The target is a bacterial DUF433 domain-containing protein, or possibly one domain of it, with this sequence: MKPKEIDYLHITVDKNICGGRPIIKGTRTSVANIAGYYLMGLTPEEIQRELPHLNLSQVFDALAFYLDHRETIDREIEQDREEVVSIEFPAGKY

The site is a stretch of helices and loops that mixes hydrophobic and charged side chains. The binder is a nanobody, and it starts as: QVQLVETGGGLVQPGGSLRLSCTASGFTYNFGTMNWVRQAPGKGLEWLSSILTKSSRTTYADSVKGRFTISRDNAKNTLYLQMNSLQPDDTAVYFCARSYGPRTLSGLAYWGQGTQVTVSS

This is the structural model for those sequences.
């Protein structure tokens, strides 16, 4: 029996969430968001404490995905660094 | 339910100061990364500052660095923005918001109704 190839258990893409960027399944949190904290120097455990809706395995999965797809995710992070973003502000909560 | 309420806005003269407050409610709710953002008349949202809840690391947009200071009081579930040396270009509705990423408008999960700051002679 061959070992089963294992993908990123917690990572998915949904066209309707974060513009189709890689996200944690069941959330609106992108790999780029998590990688951003990592690039600030936070450990995976520190990242998880900043993102209490995630567990540690989800954080590690996102970081592994990031390291395997650096060029793509780094580009997404740079796109997010704009000081002014043209987003229509919805009334109330989002 | 999570609720964020901004207070402390008002009319101030150029060169003046204001301190904004943002109070969170929700018994089982912890603050994540907290942010101040603003929307000037006819403009999109502009990210101003973030504070990471556990590490207390802060970041600022270049446009406000040195003039604005973000802080929080975890015991009171309150986020603050001390704004000094205010200028007419700082006129906007100011919002506090929680996000899932640092220094970004992406991933904003919750925000309040905003508080108006007007800088005018």
């Amino acid at each position: 029996m061959k070992p089963k190839e294992i993908d990123y258990l917690h990572i998915t893409v949904d066209k309707n969430i974060c513009g189709g960027r890689p996200i944690i399944k069941g959330t609106r949190t992108s790999v780029a968001n998590i990688a951003g904290y990592y690039l600030m120097g936070l450990t995976p455990e520190e990242i998880q404490r900043e993102l209490p809706h995630l567990n540690l395995s989800q954080v590690f999965d996102a970081l592994a995905f990031y390291l395997d797809h650096r060029e793509t995710i780094d580009r997404e992070i740079e796109q997010d660094r704009e000081e002014v973003v043209s987003i229509e502000f919805p009334a109330g909560k989002y | 339910q999570v609720q964020l309420v901004e207070t402390g806005g008002g009319l101030v003269q150029p060169g003046g100061s204001l301190r904004l407050s943002c109070t969170a409610s929700g018994f089982t709710y912890n603050f994540g990364t907290m942010n101040w953002v603003r929307q000037a008349p006819g403009k999109g949202l502009e990210w101003l500052s973030s504070i990471l809840t556990k590490s207390s690391r802060t970041t600022y947009a270049d446009s406000v660095k040195g003039r604005f200071t973000i802080s929080r009081d975890n015991a009171k579930n309150t986020l603050y923005l001390q704004m000094n040396s205010l200028q007419p270009d700082d006129t906007a509705v100011y919002f506090c918001a929680r996000s899932y990423g640092p220094r970004t408008l992406s991933g904003l999960a919750y925000w309040g109704q905003g508080t108006q700051v007007t800088v005018s002679s």

Numbering is sequential along each chain, with no antibody scheme. Landmarks on the target include Y37, M40, E50 and D80 in helices and L42, L51 and R81 in loops. All structures and binding effects here are computed rather than measured, so they may be mistaken. Each design is made from, and compared with, the best so far, called the parent.

What happens with K54R+Y100E+L105I? In the binder's CDR2, K54 lies against target R49 and E50, while in CDR3, Y100 touches target L51 and H53, and L105 touches target I87. Predicted binding is improved, and this design becomes the parent. The pose shifts: E100 hydrogen-bonds to target T29 and N33, I105 settles along target D80 through E83, and R54 keeps the lysine's contacts. New backbone pairing, of I105 with target D80 and framework L45 with target E83, may explain the gain, though no single mutation can be credited.

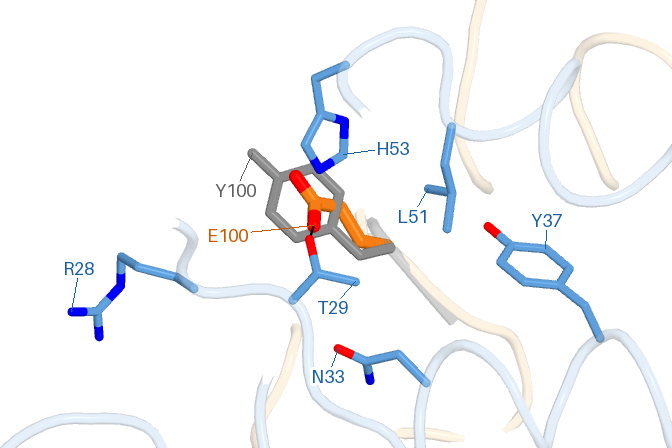
Y100E is shown near target T29, N33, L51 and H53, with the old side chain gray, the new one orange and target residues blue. The close-ups each come from a single predicted structure, whose polar contacts are dashed; the text goes by what most predictions agree on, which may be fewer bonds.

How about T33V+S55R+E100D? All three binder residues make hydrogen bonds: T33, in CDR1, to target Y37, S55 to target E50, and E100 to target T29 and N33. The calculation strongly disfavors the combination. It yields no reliable pose, so there are no new contacts to show which mutation is responsible.

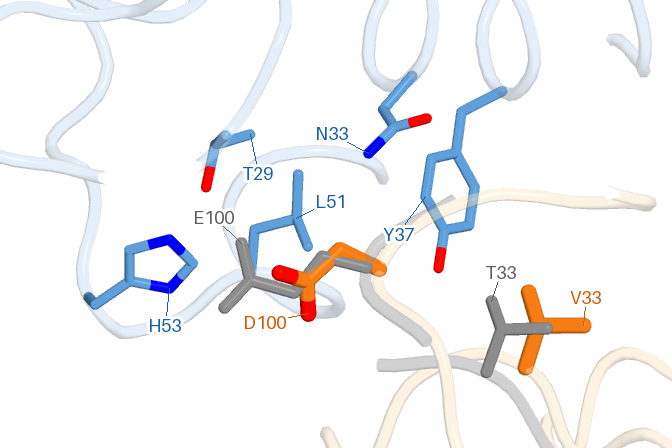
E100D and T33V are shown with target T29, N33, Y37 and L51.

What does S55R do alone, replacing a serine that bonds to target E50 through both backbone and side chain? By the model, the nanobody is much less likely to bind, and again its placement is uncertain. This mutation is enough to do the harm in this parent, perhaps because a long arginine cannot reproduce the small hydroxyl's close bond to E50, despite its complementary charge.

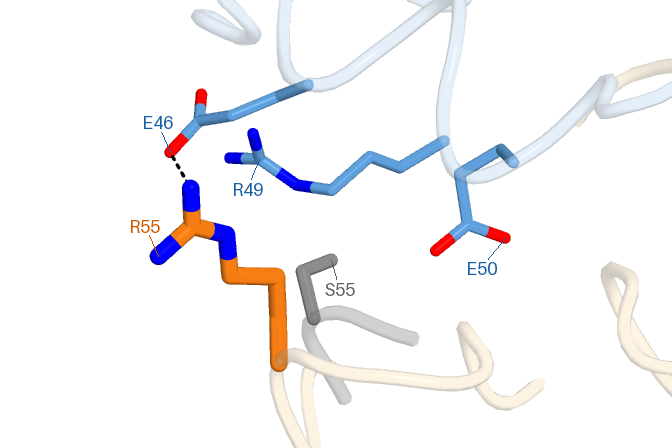
S55R is shown beside target E46, R49 and E50.

Where does F31Y+R54K+T104L lead? Binder F31 rests on target P52, R54 on target R49 and E50, and T104 hydrogen-bonds to target D80. Predicted binding is reduced. Y31 and K54 preserve the old contacts, but L104 only grazes D80, and the pose moves, separating binder L45 from target E83. The missing threonine hydroxyl is a plausible cause, although it is not isolated here.

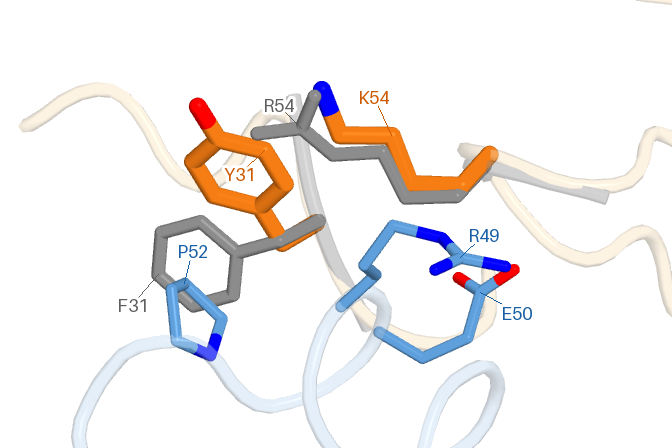
R54K and F31Y appear with target R49, E50 and P52.

What should we expect from R103G, given that this CDR3 arginine sits close to target R81? The change is computed to be favorable and is carried forward. Glycine makes only glancing contact with target I77, D80 and R81, so the benefit probably comes from removing repulsion between two positive charges, and perhaps from relieving crowding.

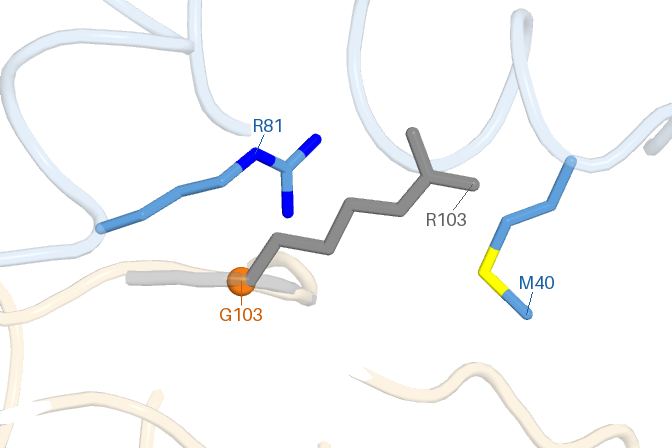
R103G is shown with target M40 and R81.

And the same substitution in CDR2, R57G? This arginine bonds to the backbone of target G41, leans on target L42 and forms a salt bridge with target E46. The calculation disfavors it. Glycine gives up those interactions and scarcely reaches target M40. The two arginines seem to differ in their neighbors: one faces a like charge, the other an acid.

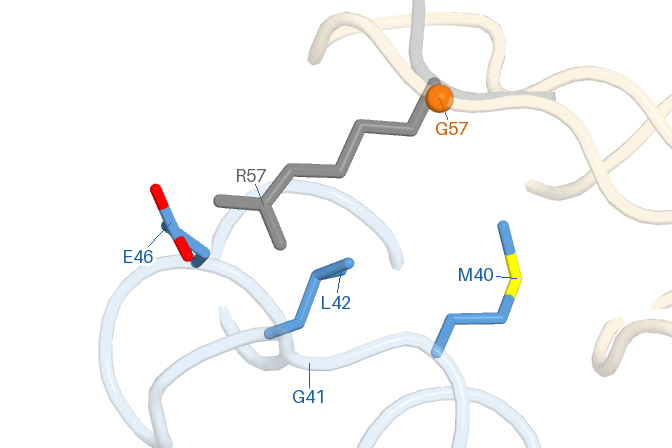
R57G is shown among target M40, G41, L42 and E46.

What follows from L52V, which shortens a binder side chain nestled against target Y37, M40, L42 and E50? Predicted binding is essentially unchanged, and the parent stays. Valine loses L42 but holds the others, while nearby binder residues rearrange around target E50. Either hydrophobic side chain appears able to cover this patch.

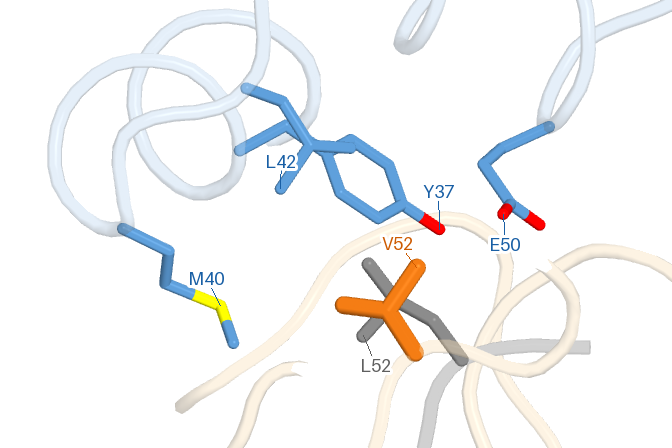
L52V appears against target Y37, M40, L42 and E50.

How does T53L+S55R+E100D fare? Binder T53 and S55 both hydrogen-bond to target E50, and E100 to target T29. It is computed to be unfavorable. D100 keeps the T29 bond, and R55 now finds a salt bridge with target E46, but binder positions 53, 54 and 55 all lose their bonds to E50. The new ion pair apparently cannot make up for that network.

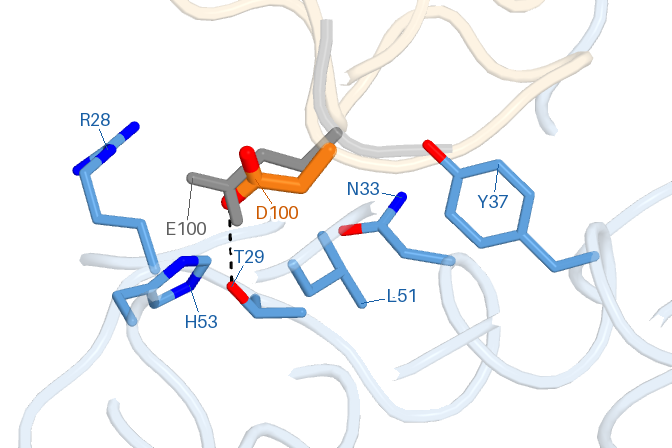
E100D is shown with target T29, N33, Y37 and L51.

What about L52V+R54N+E100D? In the parent, L52 covers the patch around target Y37 and M40, R54 touches and bonds to target E50, and E100 bonds to target T29. Predicted binding is greatly improved, making this the new parent. V52 keeps all the leucine's partners, N54 has no lasting target contact, and D100 rests on target L51. Binder T33 and T53 gain hydrogen bonds to E50, while G32 and S55 lose backbone bonds to it. This reorganized grip may be the reason. Since L52V alone is neutral, the gain seems to need one or both of its companions.

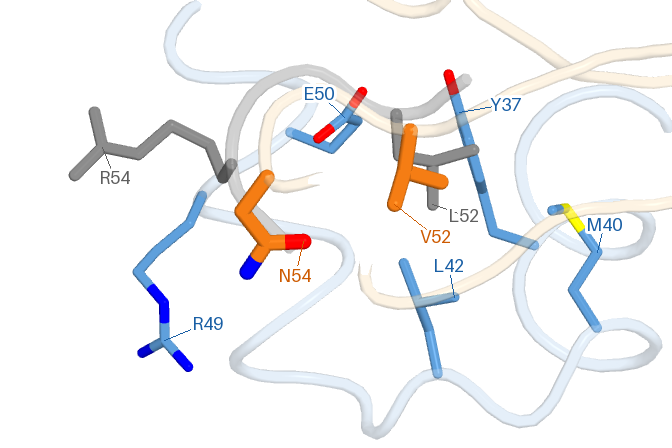
L52V and R54N are shown with target Y37, M40, L42, R49 and E50.

What does T33V do by itself, now that the binder's threonine touches target Y37 and hydrogen-bonds to both Y37 and E50? Predicted binding is sharply reduced. Valine still touches Y37 but makes none of those bonds, and binder G101 also loses its bond to Y37. Because valine is about the size of threonine, the hydroxyl is very likely what matters.

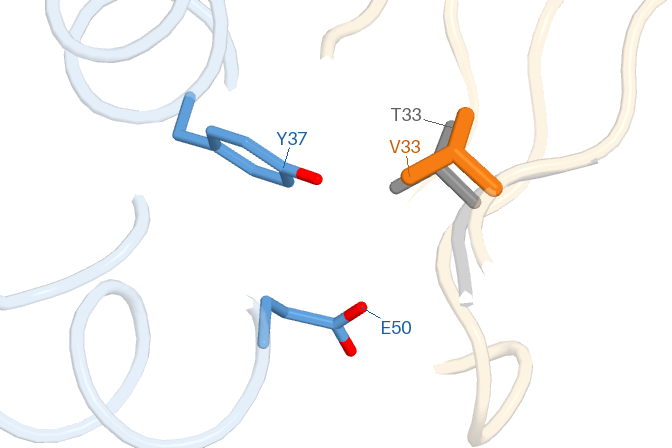
T33V is shown beside target Y37 and E50.

What would V52N+P102D+S106W bring? Binder V52 and P102 share the surface of target Y37 and M40, and S106 hydrogen-bonds to target D80. The model makes this design far less likely to bind and gives it no dependable pose. Polar groups on a hydrophobic patch could be costly, as could a bulky ring in place of serine, but no contacts are available to check either idea.

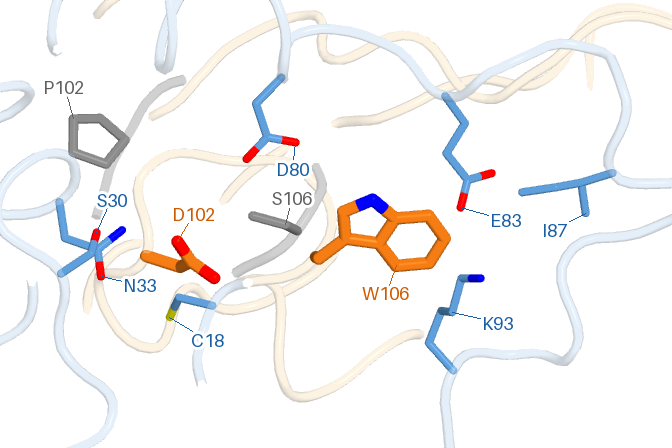
P102D and S106W are laid onto the parent's pose, with target residues including S30, N33, D80 and E83.

How does the interface respond to D100L+G101A+T104S? Binder D100 touches target L51, the G101 backbone bonds to target Y37, and T104 lies on target I77 and D80. The set is computed to be strongly unfavorable. L100 keeps L51 and takes up a backbone bond to Y37, A101 meets target N33 instead of Y37, and S104 bonds to D80 but leaves I77. Backbone bonds from binder T33 to target E50 and binder G103 to target R81 disappear, suggesting a disturbance that spreads beyond the mutated residues.

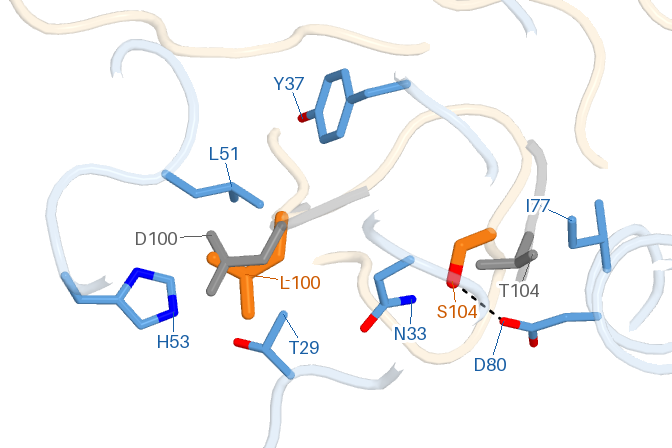
D100L and T104S appear with target Y37, L51, I77 and D80.

And D100T+P102N+T104N? Here binder P102 sits on target G36, Y37 and M40, flanked by D100 on target L51 and T104 on target I77 and D80. The calculation heavily disfavors it. T100 has no stable partner, N102 merely brushes target N33, and N104 retains only D80. Losing the proline's hydrophobic contact and stiffness is a likely contributor, though the other mutations may share the cost.

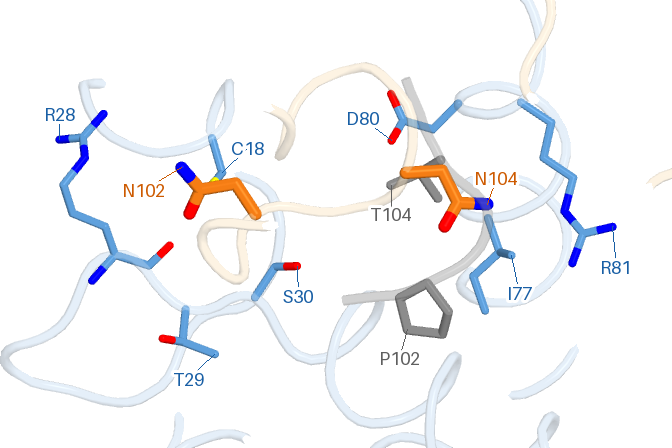
P102N and T104N are shown with the parent laid onto the new pose, near target T29, S30, I77 and D80.

What comes of T33V+T104R+L108M? Binder T33 bonds to target Y37 and E50, T104 touches target I77 and D80, and L108 has no persistent target contact. Predicted binding is greatly reduced. R104 gains a salt bridge with D80, M108 stays uninvolved, and V33 again lacks the threonine's bonds. T33V alone is very costly in this parent, so it could account for the result; the salt bridge does not rescue it.

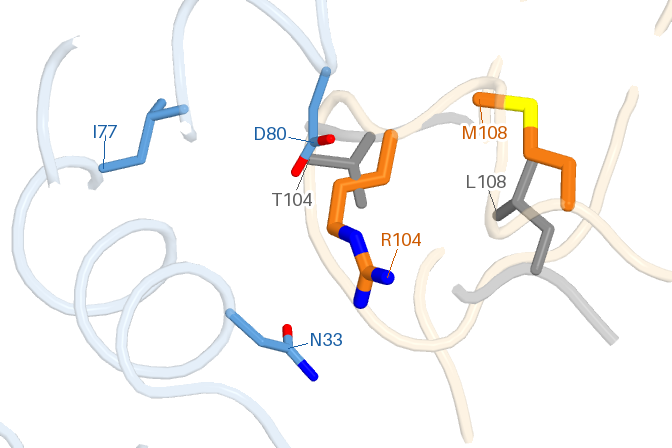
T104R and L108M are shown with target N33, I77 and D80.

What is the effect of T53L alone, where the binder's threonine bonds to target E50 through backbone and hydroxyl? This design is less likely to bind, by the model. Leucine hardly reaches E50, and binder T33 loses its bonds to that glutamate too, although F31 and G32 gain contact with it. The two threonines appear to hold E50 cooperatively.

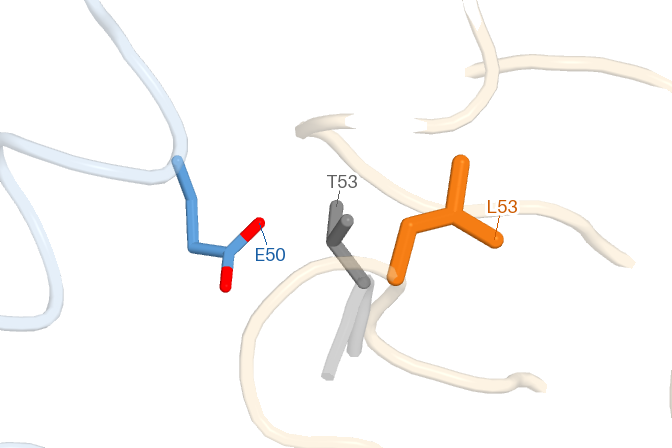
T53L is shown next to target E50.

How would R57A+G103F+T104L turn out? Binder R57 spans target M40, G41, L42 and E46, the G103 backbone bonds to target R81, and T104 touches target I77 and D80. It is strongly disfavored by the calculation. F103 spreads over target G36, M40, I77 and R81, and L104 adds target A32 and N33, but A57 keeps only M40 and the bond from position 103 is gone. The added hydrophobic contact apparently does not repay the lost polar interactions.

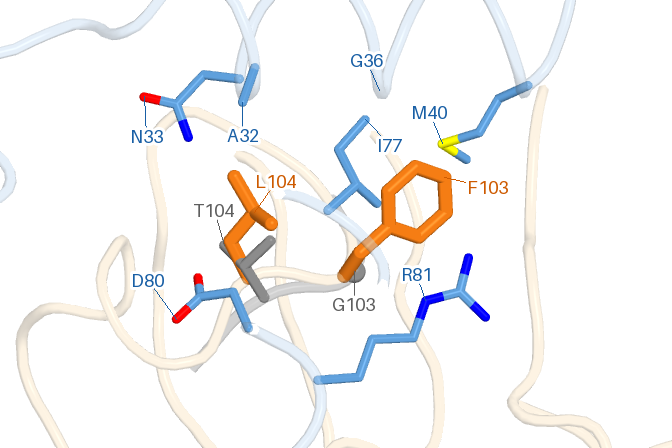
G103F and T104L appear among target N33, G36, M40, I77, D80 and R81.

What of S50Y+D100Q+T104A? Binder S50 just brushes target M40, D100 rests on target L51, and T104 on target I77 and D80. The combination is computed to be highly unfavorable. Y50 presses on M40 and Q100 bonds to target T29, while A104 makes little contact. The pose shifts and binder L45 loses its backbone pairing with target E83. The larger tyrosine may displace the nanobody, but its effect cannot be separated from the others.

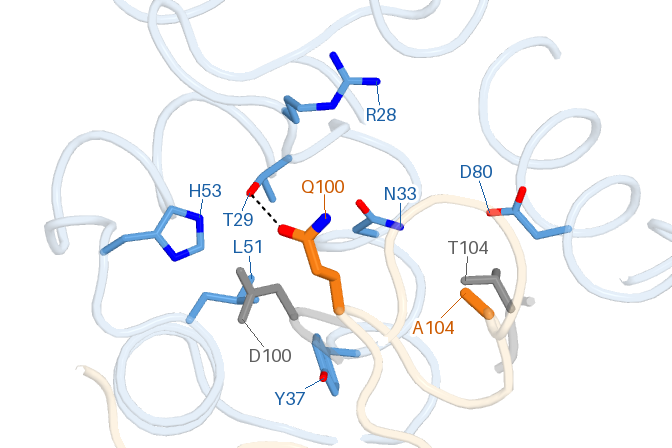
D100Q and T104A are shown with target T29, N33, L51 and D80.

The best design overall is therefore the parent produced by L52V+R54N+E100D. Relative to the start it carries L52V+K54N+Y100D+R103G+L105I, its predicted binding is greatly improved, and its interface is modelled with confidence. Its sequence is: QVQLVETGGGLVQPGGSLRLSCTASGFTYNFGTMNWVRQAPGKGLEWLSSIVTNSSRTTYADSVKGRFTISRDNAKNTLYLQMNSLQPDDTAVYFCARSDGPGTISGLAYWGQGTQVTVSS

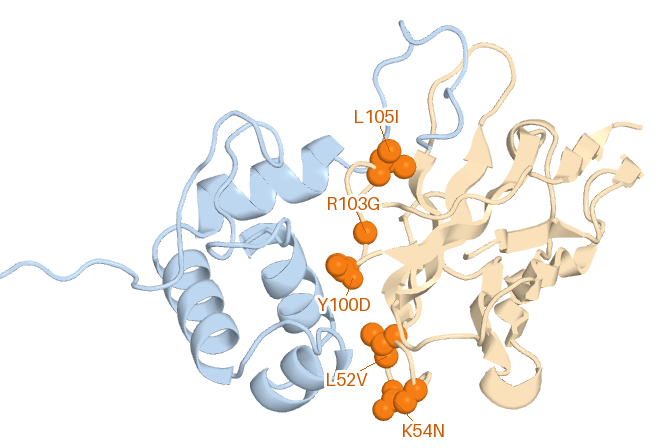
The whole final complex is shown with the target pale blue, the binder pale orange and side chains that differ from the start as orange spheres.

So what does this target want from a binder? The predictions favor small hydroxyl-bearing side chains around target E50: threonine at binder positions 33 and 53, with T33 also bonding to target Y37, and serine at 55. They favor hydrophobic cover for target Y37 and M40, supplied by valine or leucine at 52 and probably proline at 102. Arginine suits position 57, where it reaches target E46, whereas glycine is preferred to arginine at 103, beside target R81.

Along target D80 to E83, the favored design pairs backbones through binder I105 and framework L45 and W47, with T104 and S106 also holding D80. An acid at binder position 100, asparagine at 54, threonine at 104 and isoleucine at 105 accompany the best predictions, though these positions are changed only in combinations. The calculations argue against removing the hydroxyls around target E50, stripping binder R57 or placing positive charge next to target R81 and, less certainly, against putting polar groups on the hydrophobic patch. Extra bulk or a new salt bridge is not favored when it comes at the expense of these interactions.